Mutating an antibody Fv against a DUF1858 domain-containing protein

The target is a DUF1858 domain-containing protein from Chloroflexota.

Target sequence: MKDEIVAHSLPTSDMTVAEVLEYWPETVSVFQDFKTACVGCVMAPFDTMSDVARIYQLELSEIIEALHRAVKMADQDGGPATD

Starting Fv, with each chain numbered sequentially: VH: EVQLQESGPSLVKPSQTLSLTCSVTGDSITSGIWSWIRKFPGNKLEYMGYIGSAGGTYYHPSLKSRISITRDTSKNQYYLQLNSVTTEDTATYYCARQPDAYWGQGTSVTVSS VL: DIVLTQSPATLSVTPGDSVSLSCRASQSVGQRLHWYQQKSHESPRLLIKYVNERLSGIPSRFSGSGSGTDFTLSINSVETEDFGMYFCQQTLELPPTFGGGTKLEIK

Folding the sequences together gives this model.
């Protein structure tokens, strides 16, 4: 169980890149996909999801939905502590 | 409104451990990045490390062998331990929340015999 | 670590003068360059984030510019409350690093 899980059930727009990756390591694929699709783009550890969307003129809702899908897929596959 | 306040000794002897507390009000330390930063005489700022929302830590590589950042979520406090201090650790120590740049007022620590 | 070099080390000016403070990075930091002000006996205050985004409550006489490795903080018509230290900071990579500072002082 993640420490303080009541505060962080899913990624939010206020969270930094470092924070999201700490809570949900499975989201690394979302950030990697972003780097592949966006030449010259960088996600810095202290950027919030809102900052990333603003800097690169991306749809914040699409970033958040991708993060949520990665988290939900990890839960369905049993996550880090199942089976 | 988020407020941070450093506390701890102002004088520490060489070879001892420096221990500081950051007391946080206005938000939970289970959200955000909680940092320790110090300013040396001569106005040089050094980022020392952080403790994150889930309790994971990051330490500046030059300090990794002697630094520890921990927390107590029930007290909404996080802590700095710096082992084996020398006079070169004399500085003003700040706690801060990233990225929104809330800083404590700072606490001056002198390392001297 | 990414090294930030600020110049000049000291600027001596009269209130009303306009000044520019330089910050140069050892490698590109993208837009993750921020400016702090620190007055005597105070904690650092974030003035500008992401090169040119002034925080709420920061006077419009402060502005930031630059890209890549070369960045500038401009103060148009310096006021007496502006004297103090100015630091740039990069947050592209860990550890975040600060420049050595520019002291803005009264002539």
């Amino acid at each position: 169980m993640k420490d303080e899980i009541v505060a962080h059930s899913l990624p939010t727009s206020d969270m930094t890149v470092a924070e999201v990756l700490e809570y949900w390591p499975e989201t690394v694929s979302v950030f990697q996909d972003f780097k592949t699709a966006c030449v010259g783009c960088v996600m810095a550890p202290f950027d919030t999801m809102s900052d990333v969307a603003r800097i690169y003129q991306l749809e914040l809702s699409e970033i958040i939905e991708a993060l949520h899908r990665a988290v939900k897929m990890a839960d369905q596959d049993g996550g880090p502590a199942t089976d | 409104e988020v407020q941070l306040q450093e506390s701890g000794p102002s004088l520490v002897k060489p070879s001892q451990t420096l221990s500081l507390t950051c007391s946080v009000t206005g938000d939970s330390i289970t959200s955000g990045i909680w940092s320790w930063i110090r300013k040396f005489p001569g106005n040089k700022l050094e980022y020392m490390g952080y403790i994150g929302s889930a309790g994971g830590t990051y330490y500046h590589p030059s300090l990794k062998s002697r630094i520890s950042i921990t927390r107590d979520t029930s007290k909404n406090q996080y802590y700095l331990q710096l082992n084996s201090v020398t006079t070169e650790d004399t500085a003003t120590y700040y706690c801060a929340r990233q990225p929104d740049a809330y800083w404590g007022q700072g606490t001056s620590v002198t390392v001297s015999s | 670590d990414i090294v930030l070099t600020q110049s000049p080390a000291t600027l001596s000016v009269t209130p009303g003068d306009s000044v520019s403070l330089s910050c140069r990075a050892s490698q590109s930091v993208g837009q993750r360059l921020h400016w702090y002000q620190q007055k005597s006996h105070e904690s650092p205050r974030l003035l500008i984030k992401y090169v040119n985004e002034r925080l709420s409550g920061i006077p419009s006489r402060f502005s930031g510019s630059g890209s890549g490795t070369d960045f500038t903080l401009s103060i148009n018509s310096v006021e007496t409350e502006d004297f103090g230290m100015y630091f740039c900071q990069q947050t592209l990579e860990l550890p975040p690093t600060f420049g050595g500072g520019t002291k803005l002082e009264i002539k």

All structures and binding outcomes here are computed predictions, and none is an experimental measurement.

The first mutant is H:S31W + H:S53I (H: marks the heavy chain and L: the light chain, while target residues have no prefix). Computed binding goes up. In CDR-H1, the small H:S31 only grazes H8 and E19, whereas tryptophan reaches the nonpolar side chain of M15. In CDR-H2, isoleucine gives up the serine's hydrogen bond to E19 but still lies against E19 and Y23, and the backbone hydrogen bond moves from Y23 to E22. Greater burial of nonpolar surface is a plausible cause, although this mutant cannot apportion the credit. The double mutant becomes the template, the design on which further mutations are made and against which they are judged.

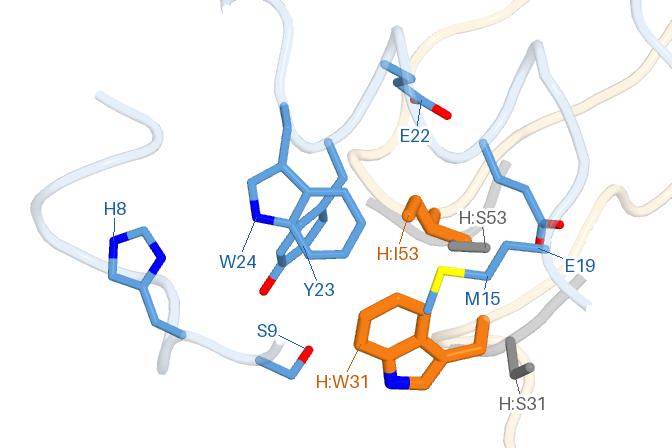
H:S31W + H:S53I, with old side chains in gray, new ones in orange, and target residues including H8, M15, E19, E22 and Y23 in blue. Throughout, dashed lines are the polar contacts of just the one model drawn; the text follows the consensus of the predictions, so the two can differ.

H:I33L, in CDR-H1, is predicted to be neutral. Isoleucine rests on T16, E19 and F46. Leucine keeps these contacts and adds A18, while H:P99 picks up T48. The two isomers seem to fill the space about equally well, and the extra contacts bring no evident benefit. The template keeps isoleucine.

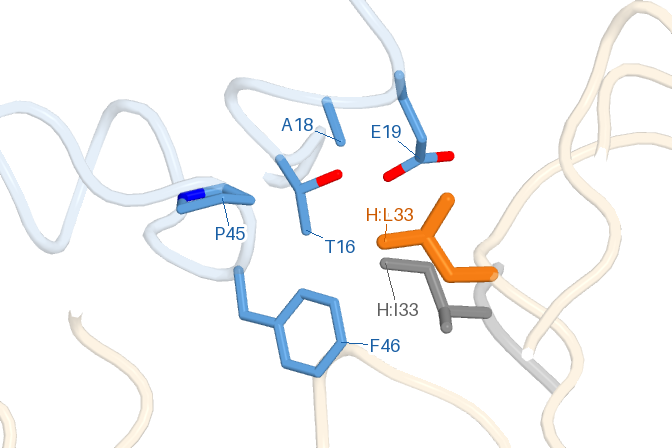
H:I33L beside target residues T16, A18, E19 and F46.

H:I53N + L:L94I, which alters CDR-H2 and CDR-L3, comes out far behind in the prediction. In the template, H:I53 lies against E19 and Y23, and L:L94 covers P45 and F46. The mutant cannot be placed reliably on the target, so its contacts are unknown. Asparagine makes a nonpolar contact polar, and isoleucine moves the side-chain branch nearer the backbone; either or both could be responsible. Neither is kept.

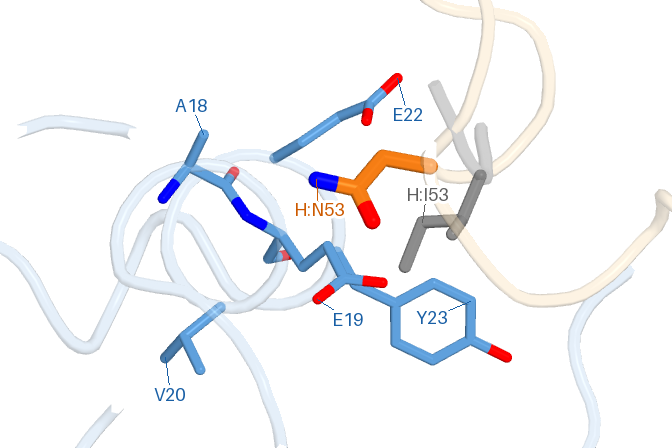
H:I53N superimposed on the template's pose, near target residues E19, E22 and Y23.

With L:E53M, in CDR-L2, computed binding goes down sharply. The glutamate lies against R54 and forms a salt bridge with it. Methionine is similarly long and flexible but has no charge to offer the arginine. Loss of the ion pair is the likely cause, though the mutant yields no trustworthy model of the complex in which to check this. Glutamate stays.

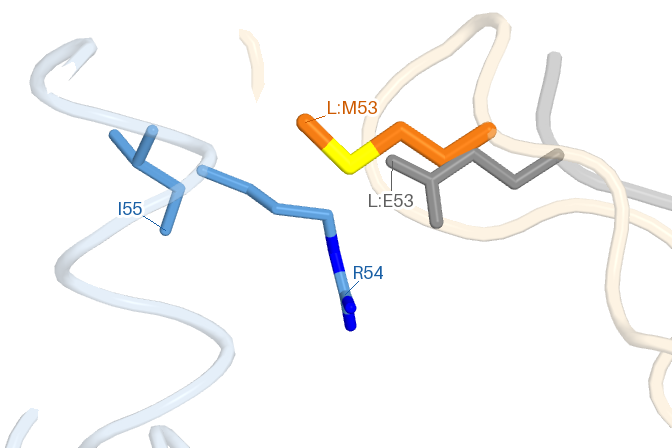
L:E53M with target residues R54 and I55.

H:A54F, in CDR-H2, is predicted to diminish binding. Alanine sits against E22 and hydrogen-bonds to it through the backbone. Phenylalanine loses this hold and leans on Y23 instead, while H:W31 gains contact with W24. The new aromatic contacts apparently do not repay the separation from E22, and the mutation is dropped.

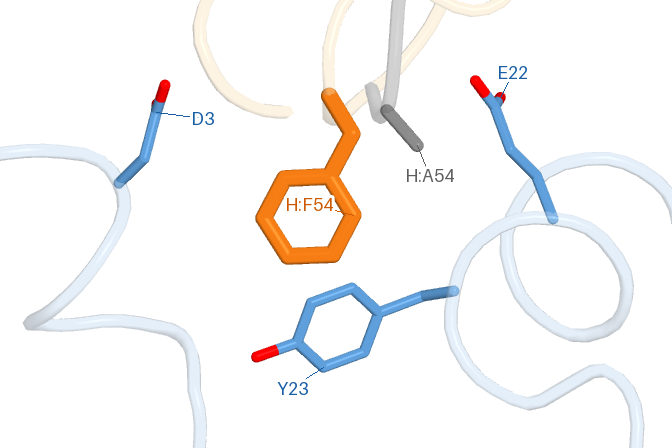
H:A54F with target residues D3, E22 and Y23.

L:R32H, in CDR-L1, comes out ahead in the prediction. Arginine forms a salt bridge with D47, hydrogen-bonds to Y56 and the backbone of V42, and touches A44. Histidine makes only a hydrogen bond to D47, so the contacts alone do not explain the gain. One possibility is that a compact ring costs less to immobilize and strip of water than a long, charged side chain. L:H32 joins the template.

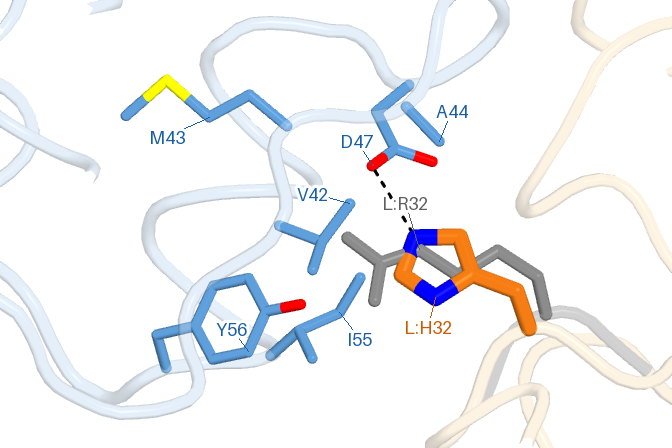
L:R32H among target residues V42, A44, D47 and Y56.

H:W31S, which restores the starting residue in CDR-H1, is predicted to be highly damaging. In the current template, the tryptophan hydrogen-bonds to H8 and spreads across H8, M15, E19, Y23 and W24. Serine merely brushes E19. The Fv also shifts on the target, H:I53 loses contact with E22, and L:K49 moves away from the like-charged R54. This reversion isolates one half of the first mutant and shows that the tryptophan matters in this background, probably because its broad ring covers a patch that serine cannot reach. It is retained.

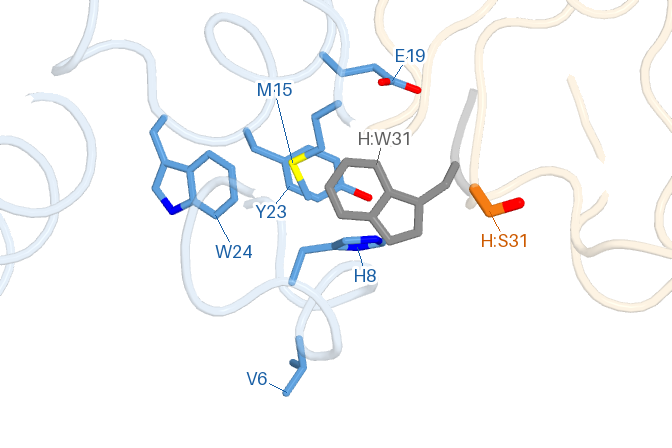
H:W31S with target residues H8, M15, E19, Y23 and W24.

Computed binding falls steeply with H:I33G, also in CDR-H1. The isoleucine's packing against T16 and F46 disappears, and the Fv settles differently. A backbone hydrogen bond to E19 now comes from H:G33 instead of H:G32, H:A54 meets Y23, and H:I53 leaves E22. Since leucine is tolerated here, the position seems to need aliphatic bulk more than one exact shape. Glycine probably leaves a gap and loosens the loop. The template is unchanged.

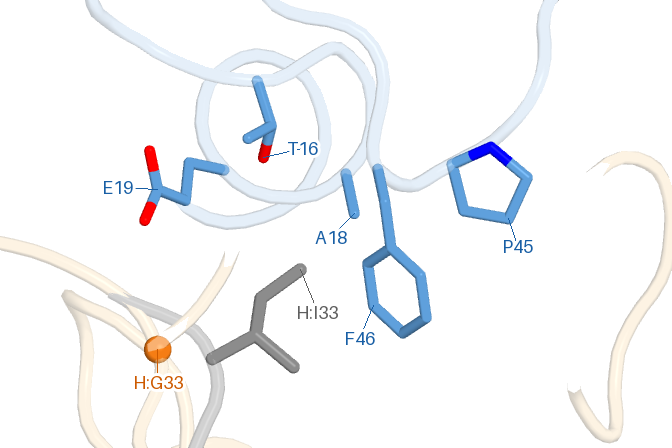
H:I33G near target residues T16, E19 and F46.

H:G52L, in CDR-H2, is predicted to boost binding. Glycine scarcely reaches E22, whereas leucine fits against A18, E19 and E22 on a target helix. Its neighbor H:I53 gives up both packing and a backbone hydrogen bond with E22, but filling the vacant space appears to be worth more. A nonpolar group can suit this acidic stretch because glutamates have hydrocarbon stems, which offer a packing surface alongside the methyl group of A18. The mutation is carried forward.

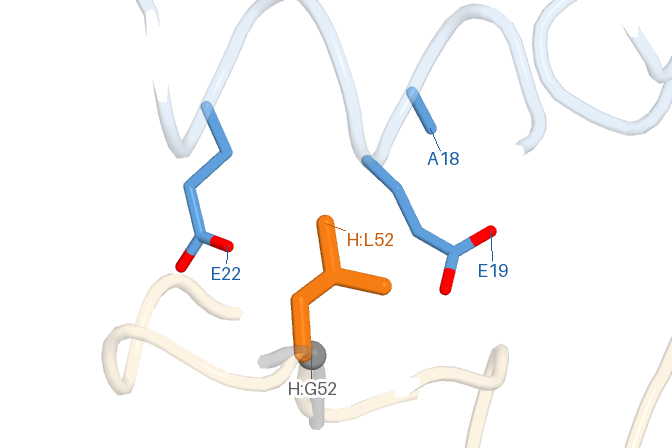
H:G52L with target residues A18, E19 and E22.

L:H32F, in CDR-L1, is predicted to be strongly deleterious. Histidine's hydrogen bond to D47 gives way to packing against V42, A44 and D47, and L:L94 gains contact with F46. A phenyl ring has no hydrogen-bond donor, so it may shield the carboxylate from water without supplying a partner. Both arginine and histidine can supply one, which suggests that polar pairing counts for more here than added packing. Histidine remains in the template.

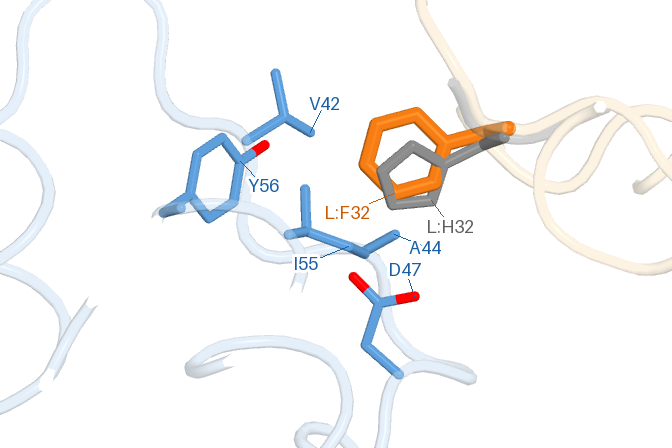
L:H32F beside target residues V42, A44 and D47.

The CDR-L3 mutant L:L94G falls far behind in the prediction. In this template leucine rests on the ring of P45, while glycine makes no lasting contact with the target. The Fv changes position, and the effect extends to the other chain, where H:A54 and H:G55 lose their backbone hydrogen bonds to E22 and H:A54 no longer packs against it. The leucine may therefore help set the orientation of the whole Fv, and it is kept.

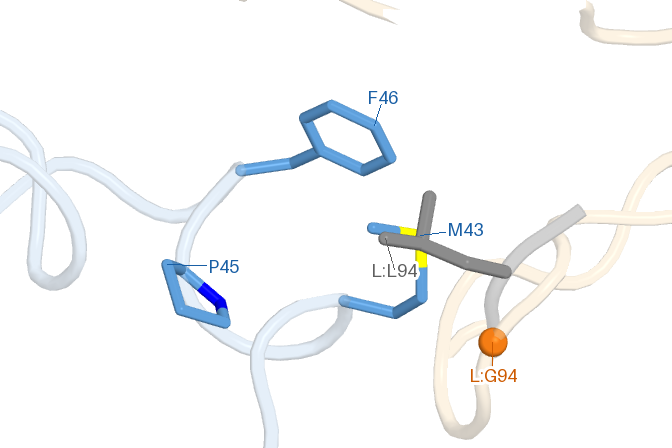
L:L94G with target residues M43, P45 and F46.

H:Y50G, in CDR-H2, greatly lowers computed binding. The tyrosine is among the side chains that surround F46. Glycine has no persistent contact with the target, and L:T91 loses touch with F46 as well. Removing the ring probably takes a wall out of the pocket that the heavy and light chains form around this phenylalanine. The template retains tyrosine.

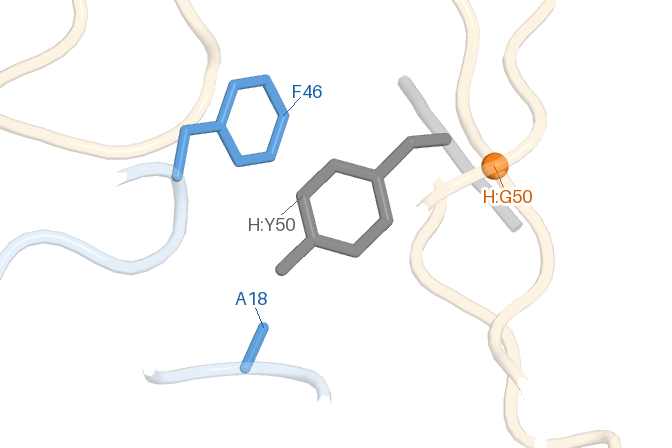
H:Y50G with target residues A18 and F46.

For H:L52S, in the same loop, the prediction is a large loss of binding. Serine exchanges the leucine's packing against A18, E19 and E22 for a hydrogen bond to E22. Contacts also appear between H:I53 and E22, L:H32 and A44, and L:L94 and F46, but they do not compensate. Glycine and serine both trail leucine here, which points to a need for nonpolar volume; a surface hydrogen bond, competing with water, may be worth little. Leucine stays.

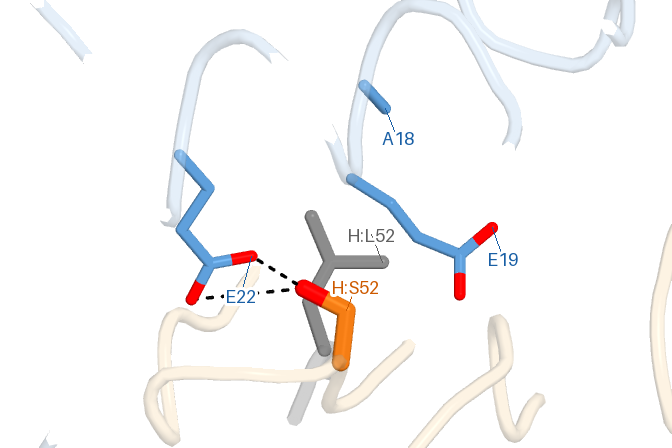
H:L52S beside target residues A18, E19 and E22.

L:Y50W, in CDR-L2, leaves computed binding about where it is. Tyrosine hydrogen-bonds to D47 and D51 and lies against them and I55. Tryptophan loses the hydrogen bonds and lays its larger ring over D51, R54 and I55. The altered packing may roughly offset the lost polar contacts. With no clear gain, the template keeps tyrosine.

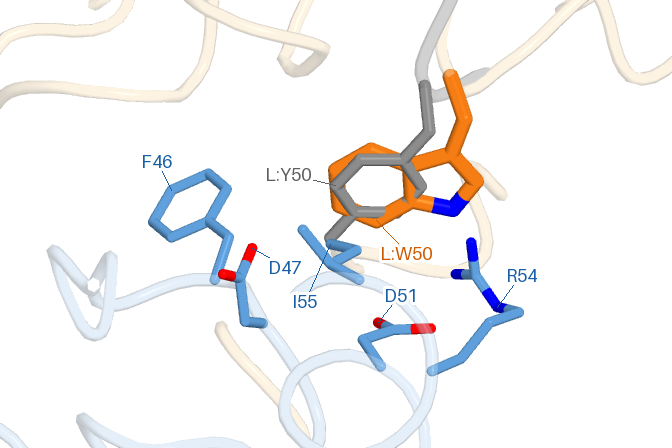
L:Y50W among target residues D47, D51, R54 and I55.

H:A54L, in CDR-H2, is predicted to be tolerated, with no real change in binding. Leucine preserves the alanine's packing and backbone hydrogen bond with E22 and also reaches Y23. Phenylalanine, on an earlier template, reaches Y23 too, but loses E22 and falls behind. Together these mutants suggest that the hold on E22 is what matters at this position and that Y23 adds little. Alanine is retained.

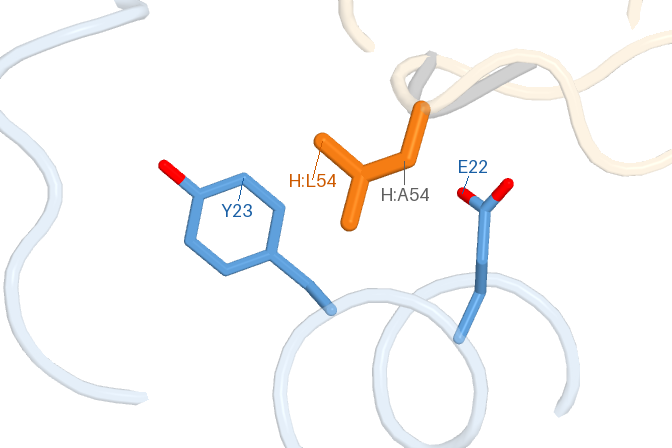
H:A54L with target residues E22 and Y23.

The best design overall is H:S31W + H:G52L + H:S53I + L:R32H. It comes out far ahead of the starting Fv in the prediction, and its interface is modelled with confidence.

Final sequence: VH: EVQLQESGPSLVKPSQTLSLTCSVTGDSITWGIWSWIRKFPGNKLEYMGYILIAGGTYYHPSLKSRISITRDTSKNQYYLQLNSVTTEDTATYYCARQPDAYWGQGTSVTVSS VL: DIVLTQSPATLSVTPGDSVSLSCRASQSVGQHLHWYQQKSHESPRLLIKYVNERLSGIPSRFSGSGSGTDFTLSINSVETEDFGMYFCQQTLELPPTFGGGTKLEIK

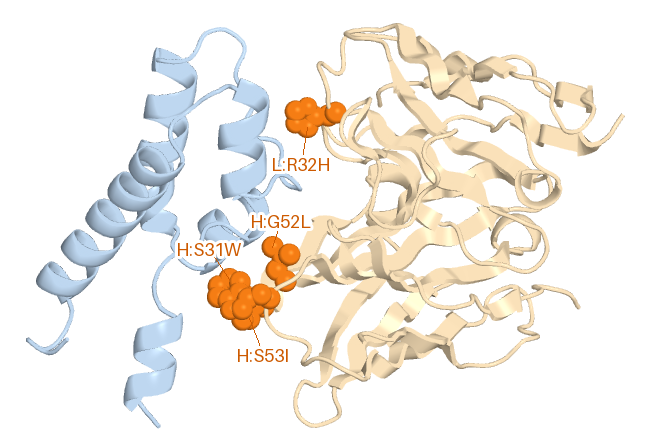
The whole final complex, with the target in pale blue, the Fv in pale orange, and side chains that differ from the start as orange spheres.

Against this target, the predictions favor a binder that encloses the loop bearing P45 and F46 and covers the surface from M15 to W24. Around the loop, that means an aromatic wall at H:Y50, isoleucine or leucine at heavy position 33, and a nonpolar side chain against P45, as at L:L94. Along M15 to W24, it means a broad ring at H:W31 and aliphatic bulk at H:L52, with the backbone of H:A54 to H:G56 free to hydrogen-bond to E22. H:I53 fits against Y23, although its own contribution is never isolated.

On the polar side of the site, the predictions favor a compact hydrogen-bonding partner for D47 at L:H32, an acid opposite R54 at L:E53, and either tyrosine or tryptophan at light position 50. They disfavor trimming the main packing residues to glycine or serine, facing D47 or R54 with a nonpolar replacement for L:H32 or L:E53, and enlarging H:A54 at the expense of its hold on E22.